Designing a minibinder against a bacterial amidohydrolase family protein

A loop phenylalanine, flanked by leucines and charged side chains, marked the site on this bacterial amidohydrolase family protein. Nothing was measured at the bench: all structures and binding outcomes were computed.

Target sequence: MDAARIIDSHIHCGIQCSHLPFEGIAPLLDQAGITDACLFAPVEDIYDRDDFHFEDTAEWRRIRCAANHYLLDLADRGESIFPYLFVWNDFALEELQRPYRGIKWHRHTDEPEYHYDDPRCAAILAEITRRQLPVVLEESYANTLRFIRKLAPEAVIIIPHLGALNGSYRALEQTGIWKLDNVYADSALATTGEMRHFLEHYGPDKLLFGSDFPFGDPGHELRKITRLGLSPEDFNKVVCGNILGLFDAAEGP

Starting binder, 85 residues: MDEDDLAFVNLFLQAMDNEDAREKLLEYLRRKFTDADALRRFYEKIMRLLFRVFRELGVPRDEQRRAYRYVYDIFMEVLMEFDER

The binder met that phenylalanine, the target's F215, with its third helix, while its fourth ran past neighbouring loops and helices. Each trial mutated the best design so far, called the template.

Trial 1. The E44I, R65W variant's affinity was estimated to be higher than the starting design's. In helix 3, the binder's E44 had paired with target R49 and H108 but sat near the like-charged E111; isoleucine instead packed against target L165 and F215. In helix 4, R65 had touched only target L20, whereas tryptophan also reached G24, I25, L28 and F213 and hydrogen-bonded to the H19 backbone. Either or both may have helped by covering nonpolar surface. This became the template.

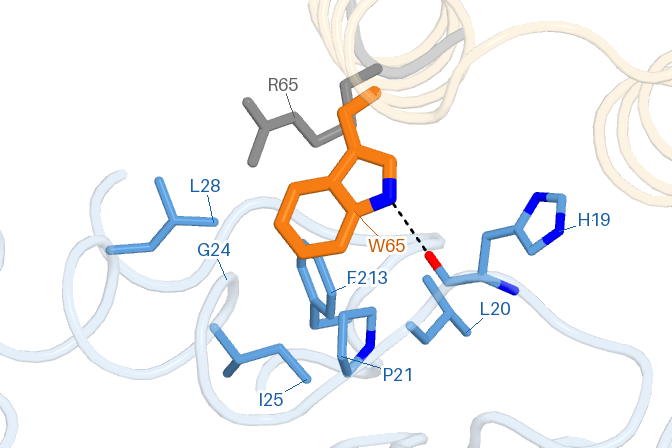
R65W beside target H19, L20, I25, L28 and F213, with the old side chain gray, the new one orange and target residues blue. The close-ups each come from a single predicted structure, whose polar contacts are dashed; the discussion ignores those that don't recur across predictions.

Trial 2. With M47K and L79A, predicted binding suffered greatly. Lysine still lay against target F215, but brought a charge where methionine had been nonpolar. Alanine, in helix 4, lost the leucine's contact with target T191, and the binder's I44 shifted off F215. Either mutation could have been responsible.

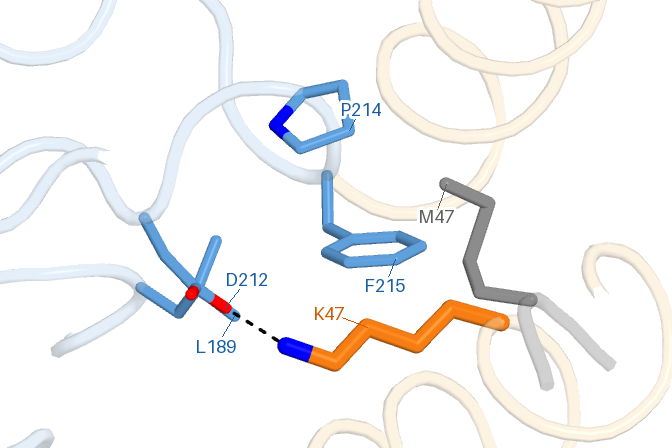
M47K near target L189, P214 and F215.

Trial 3. What R40S and F51L did, basically, was reduce predicted binding sharply. In helix 3, R40 had packed against target A164 and L189, hydrogen-bonded to the L189 backbone and formed a salt bridge with E194, a span beyond serine's reach. F51 had rested on target P214 and F215. The variant could not be placed reliably, so its contacts were unknown.

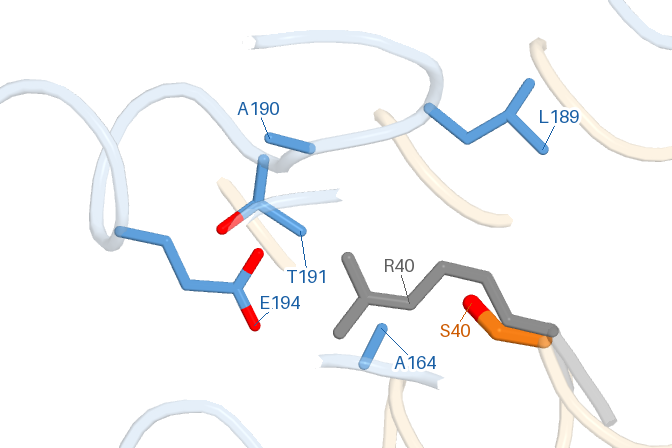
R40S, overlaid on the template's pose, near target A164, L189 and E194.

Trial 4. With R40L, M47K, F51G and D73R, the binder likely ranked far below the template in predicted binding. Leucine packed against target L165 and L189 but could make neither of the arginine's polar bonds. Lysine again met target F215, glycine gave up the ring's packing, and R73 reached target H220 at the price of nearing the positive R223. Each was a plausible liability.

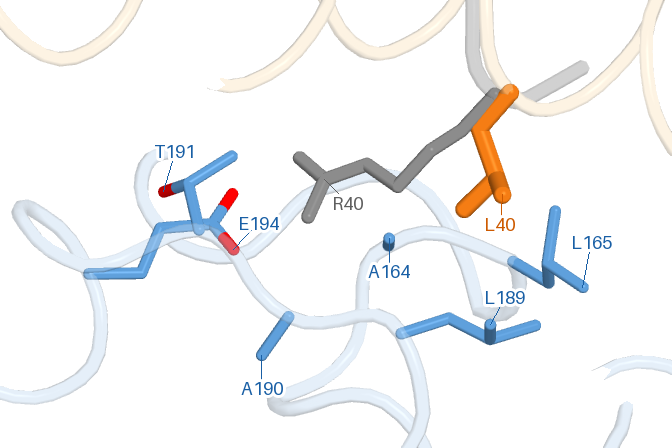
R40L near target L165, L189 and E194.

Trial 5. With D37E and R48F, the modelled association seemed to deteriorate badly. Position 37 stayed acidic and close to target E194. Phenylalanine at 48 packed against target R49 and F215 but forfeited the arginine's salt bridges to D110 and E111, probably the greater cost.

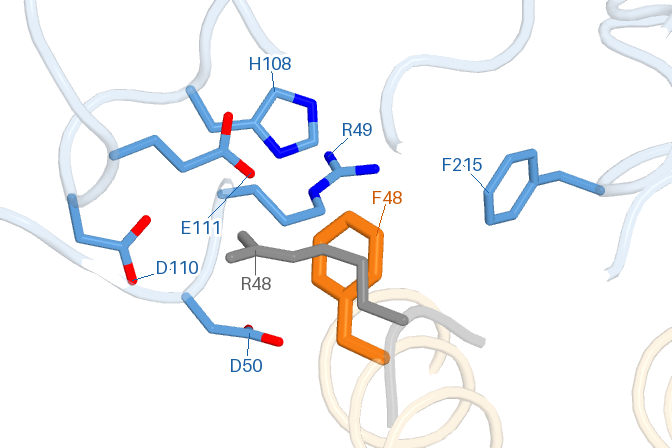
R48F among target R49, D110, E111 and F215.

Trial 6. The M47K, R55H variant's affinity was estimated to be lower than the template's. Lysine stayed on target F215 and added a hydrogen bond to the P214 backbone, while histidine lost the arginine's faint contacts with target C17 and E44. M47K had now appeared in three losing variants, suggesting that a charge fitted poorly there, though it was never tested alone.

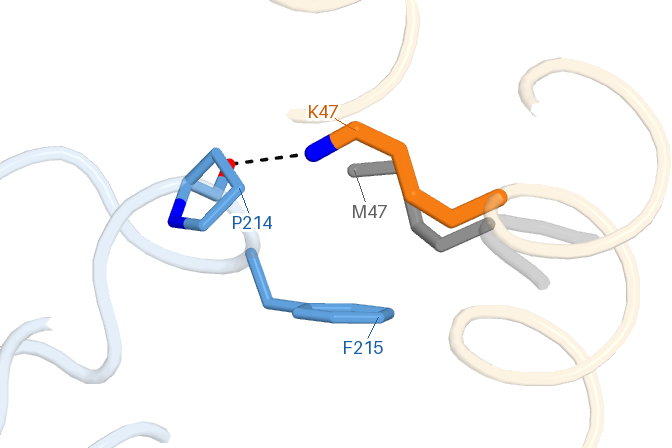
M47K beside target P214 and F215.

Trial 7. As for A36G, I44M, L79P and D83S, predicted binding suffered. Methionine kept the isoleucine's partners, target L165 and F215. G36 and P79 lost touch with target T191, and both residue types tend to destabilise helices. Serine gave up D83's hydrogen bonds to target T192 and G193, leaving a backbone bond to R170. The end of helix 4 may have been loosened.

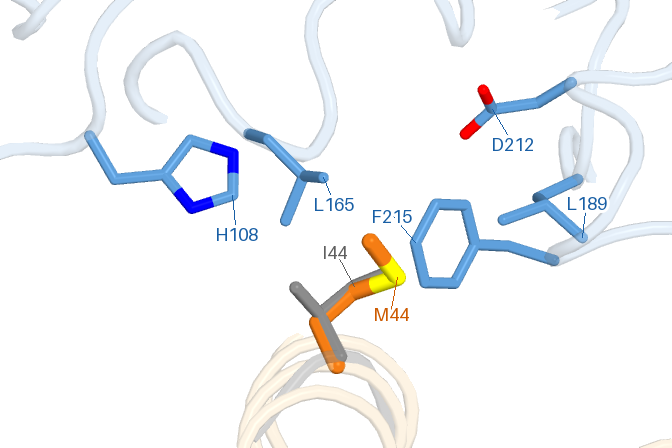
I44M near target L165, L189 and F215.

Trial 8. What R48S and Y72N did was reduce predicted binding. Serine lost the salt bridges to target D110 and E111. In helix 4, Y72 had lain across target G216, D217, H220 and E221, hydrogen-bonding to the last; asparagine kept only G216 and bonded to the F215 backbone. Both replacements were probably too short.

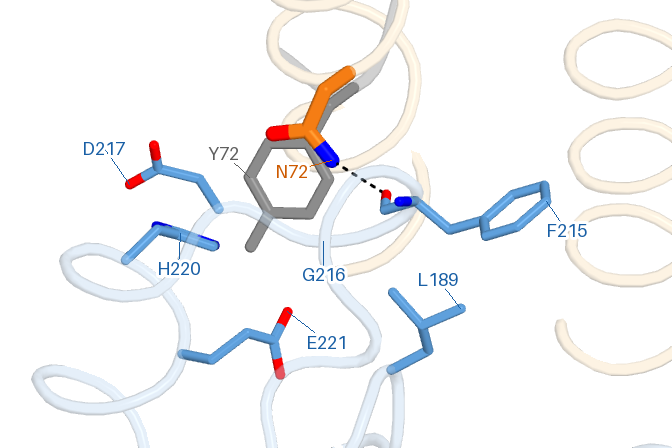
Y72N near target F215, G216, D217, H220 and E221.

Trial 9. With R55Y, W65L, R69L and D73E, the binder likely ranked alongside the template in predicted binding. L65 retained target L20, L28 and F213, perhaps enough of the nonpolar patch. L69 still touched target D217 without the salt bridge, Y55 gained packing on target C17, and position 73 stayed clear of the interface. Gains and losses may have cancelled, and the template was kept.

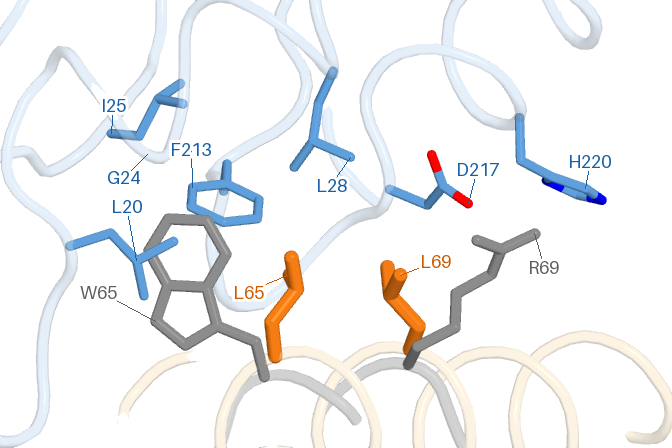
W65L and R69L near target L20, L28, F213 and D217.

Trial 10. With R40Y and M47L, the modelled association seemed to deteriorate severely. No dependable pose emerged to explain why. Tyrosine could not reproduce the salt bridge to target E194, and branched leucine might have fitted F215 less well than methionine.

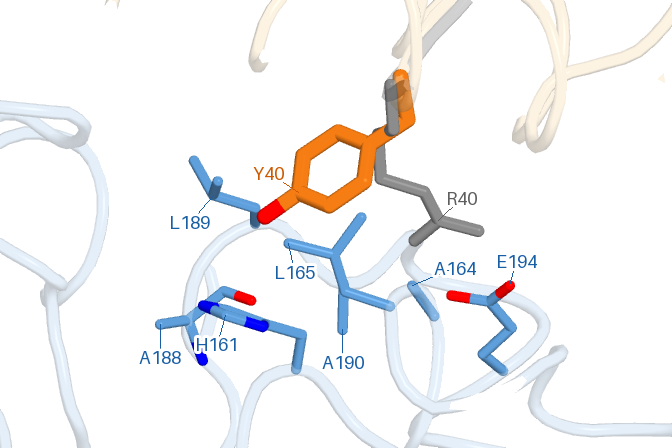
R40Y, overlaid on the template's pose, near target A164, L189 and E194.

Trial 11. The F51W, R52M variant's affinity was estimated to be lower than the template's. Tryptophan kept target P214 and F215 and added H19 and E44, while methionine lost a salt bridge to target D50. The extra packing was not enough, perhaps because the charge mattered more or the larger ring fitted awkwardly.

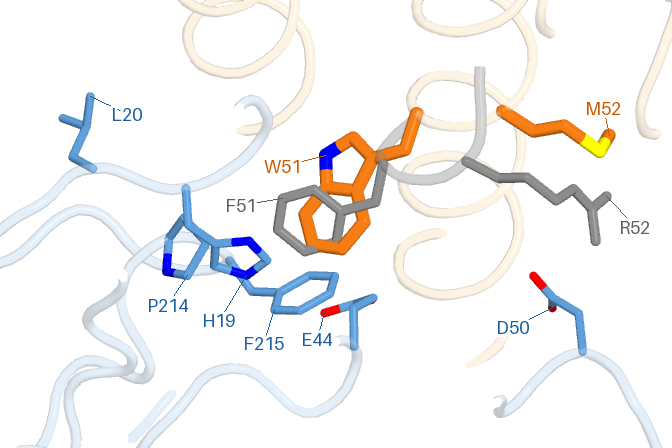
F51W and R52M near target H19, E44, D50, P214 and F215.

Trial 12. On the matter of R48K and R55Q, predicted binding was essentially unaffected. Lysine preserved both salt bridges to target D110 and E111 and added a hydrogen bond to H108, while glutamine shed only marginal contacts. Positive charge seemed to be what position 48 needed. The template stood.

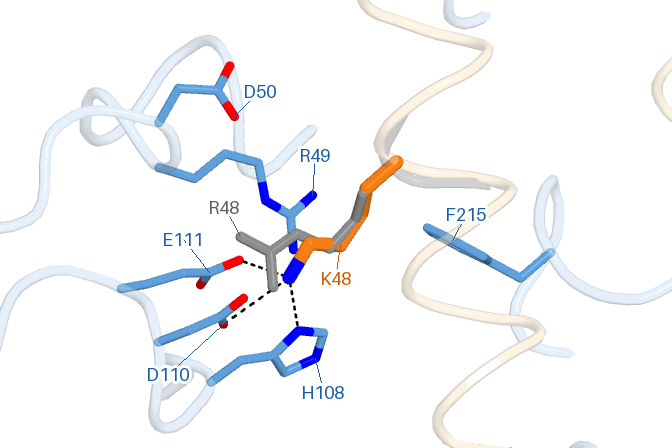
R48K among target R49, H108, D110 and E111.

Trial 13. What F51K, R61E, M80E and F82I did was boost predicted binding. K51 traded packing on target P214 and F215 for a salt bridge with target E44, despite the nearby positive R49. In helix 4, E61 touched target H19 and P21 as arginine had, E80 gained a hydrogen bond to target H220, and position 82 still made no lasting contact. The new polar bonds were the likeliest explanation, though neither was isolated. All four mutations entered the template.

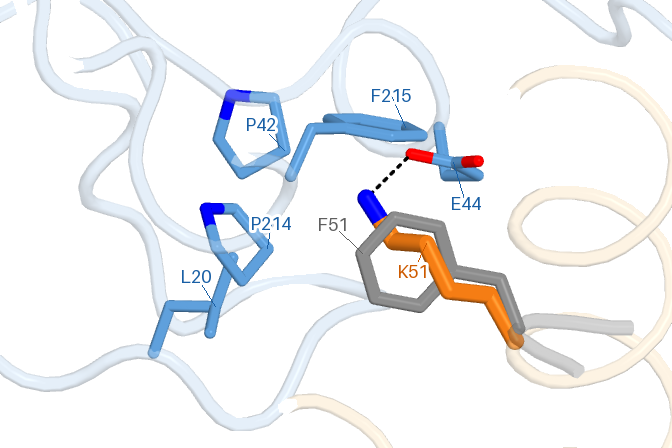
F51K near target E44, P214 and F215.

Trial 14. With R41A, E61F, R69E and E80W, the binder likely ranked level with the new template in predicted binding. F61 spread over target L20, P21, G24, I25 and F213. Against that, E69 turned a salt bridge with target D217 into a like-charge pairing, W80 lost the bond to H220, and A41 dropped a few light contacts. These effects may have balanced, and none of the mutations was carried forward.

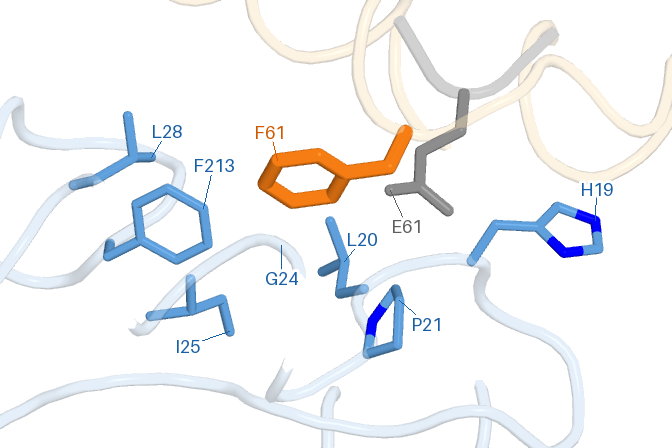
E61F near target L20, P21, G24, I25 and F213.

Trial 15. With R40K and R55N, the modelled association seemed to deteriorate. Lysine kept the salt bridge to target E194 but lost the packing on A164 and L189 and the backbone hydrogen bond. N55 gained a bond to the target's C17 backbone. Charge alone apparently did not suffice at 40, where every replacement had come in a losing variant, always with other mutations.

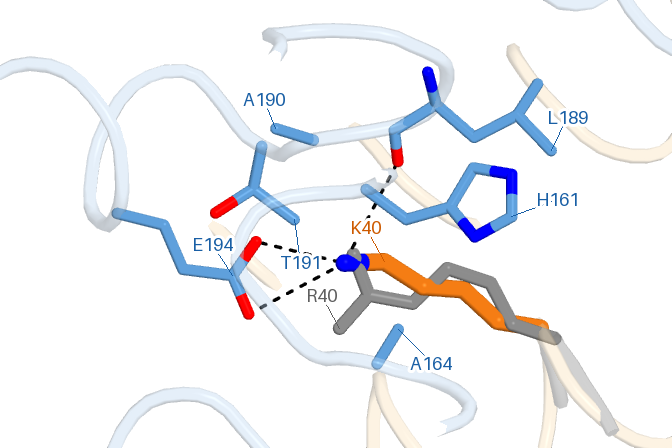
R40K near target A164, L189 and E194.

Trial 16. The R48Y, E61N, W65Y, L79M variant's affinity was estimated to be lower than the template's. Tyrosine at 48 met target R49, H108 and F215 but lost the salt bridges to D50, D110 and E111. Y65 retained only target F213, N61 merely grazed H19 and P21, and M79 stayed on T191. The two tyrosines were the likeliest causes.

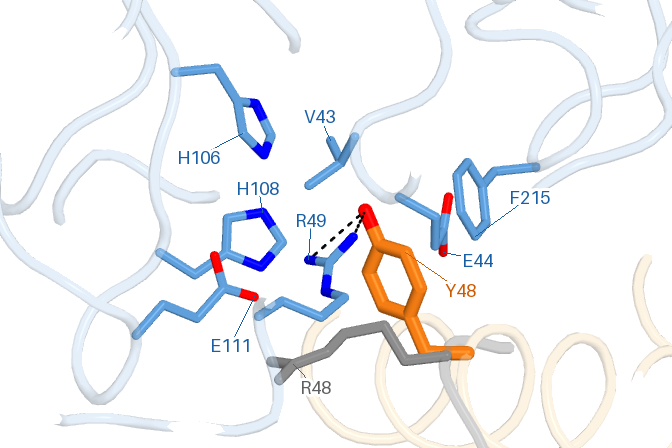
R48Y near target R49, H108, E111 and F215.

The best design was the template from trial 13, which carried E44I, F51K, R61E, R65W, M80E and F82I. It was predicted to bind better than the start, with a confidently modelled interface.

Final binder: MDEDDLAFVNLFLQAMDNEDAREKLLEYLRRKFTDADALRRFYIKIMRLLKRVFRELGVPEDEQWRAYRYVYDIFMEVLEEIDER

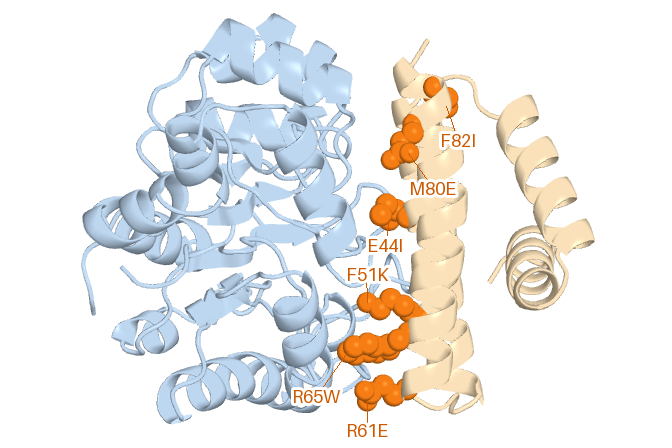
The final complex, with the target pale blue, the binder pale orange and side chains that differ from the start as orange spheres.

Although no mutation was tested alone, the predictions favored a nonpolar centre ringed by matched charges. On helix 3, that meant I44 and M47 against target F215, arginine at 40 for target L189 and E194, and arginine or lysine at 48 for target D110 and E111. The binder's K51 and R52 complemented target E44 and D50.

On helix 4, the predictions favored tryptophan, or possibly leucine, at 65 for the target's L20, L28 and F213 patch, and Y72 across target G216, D217 and H220. The binder's L79, E80 and D83 held the far end at target T191, H220 and T192, while positions 55, 61 and 69 appeared more tolerant. The changes to avoid, by these predictions, were replacing R40, putting lysine at 47, removing the charge at 48, shortening Y72, and placing alanine or proline at 79.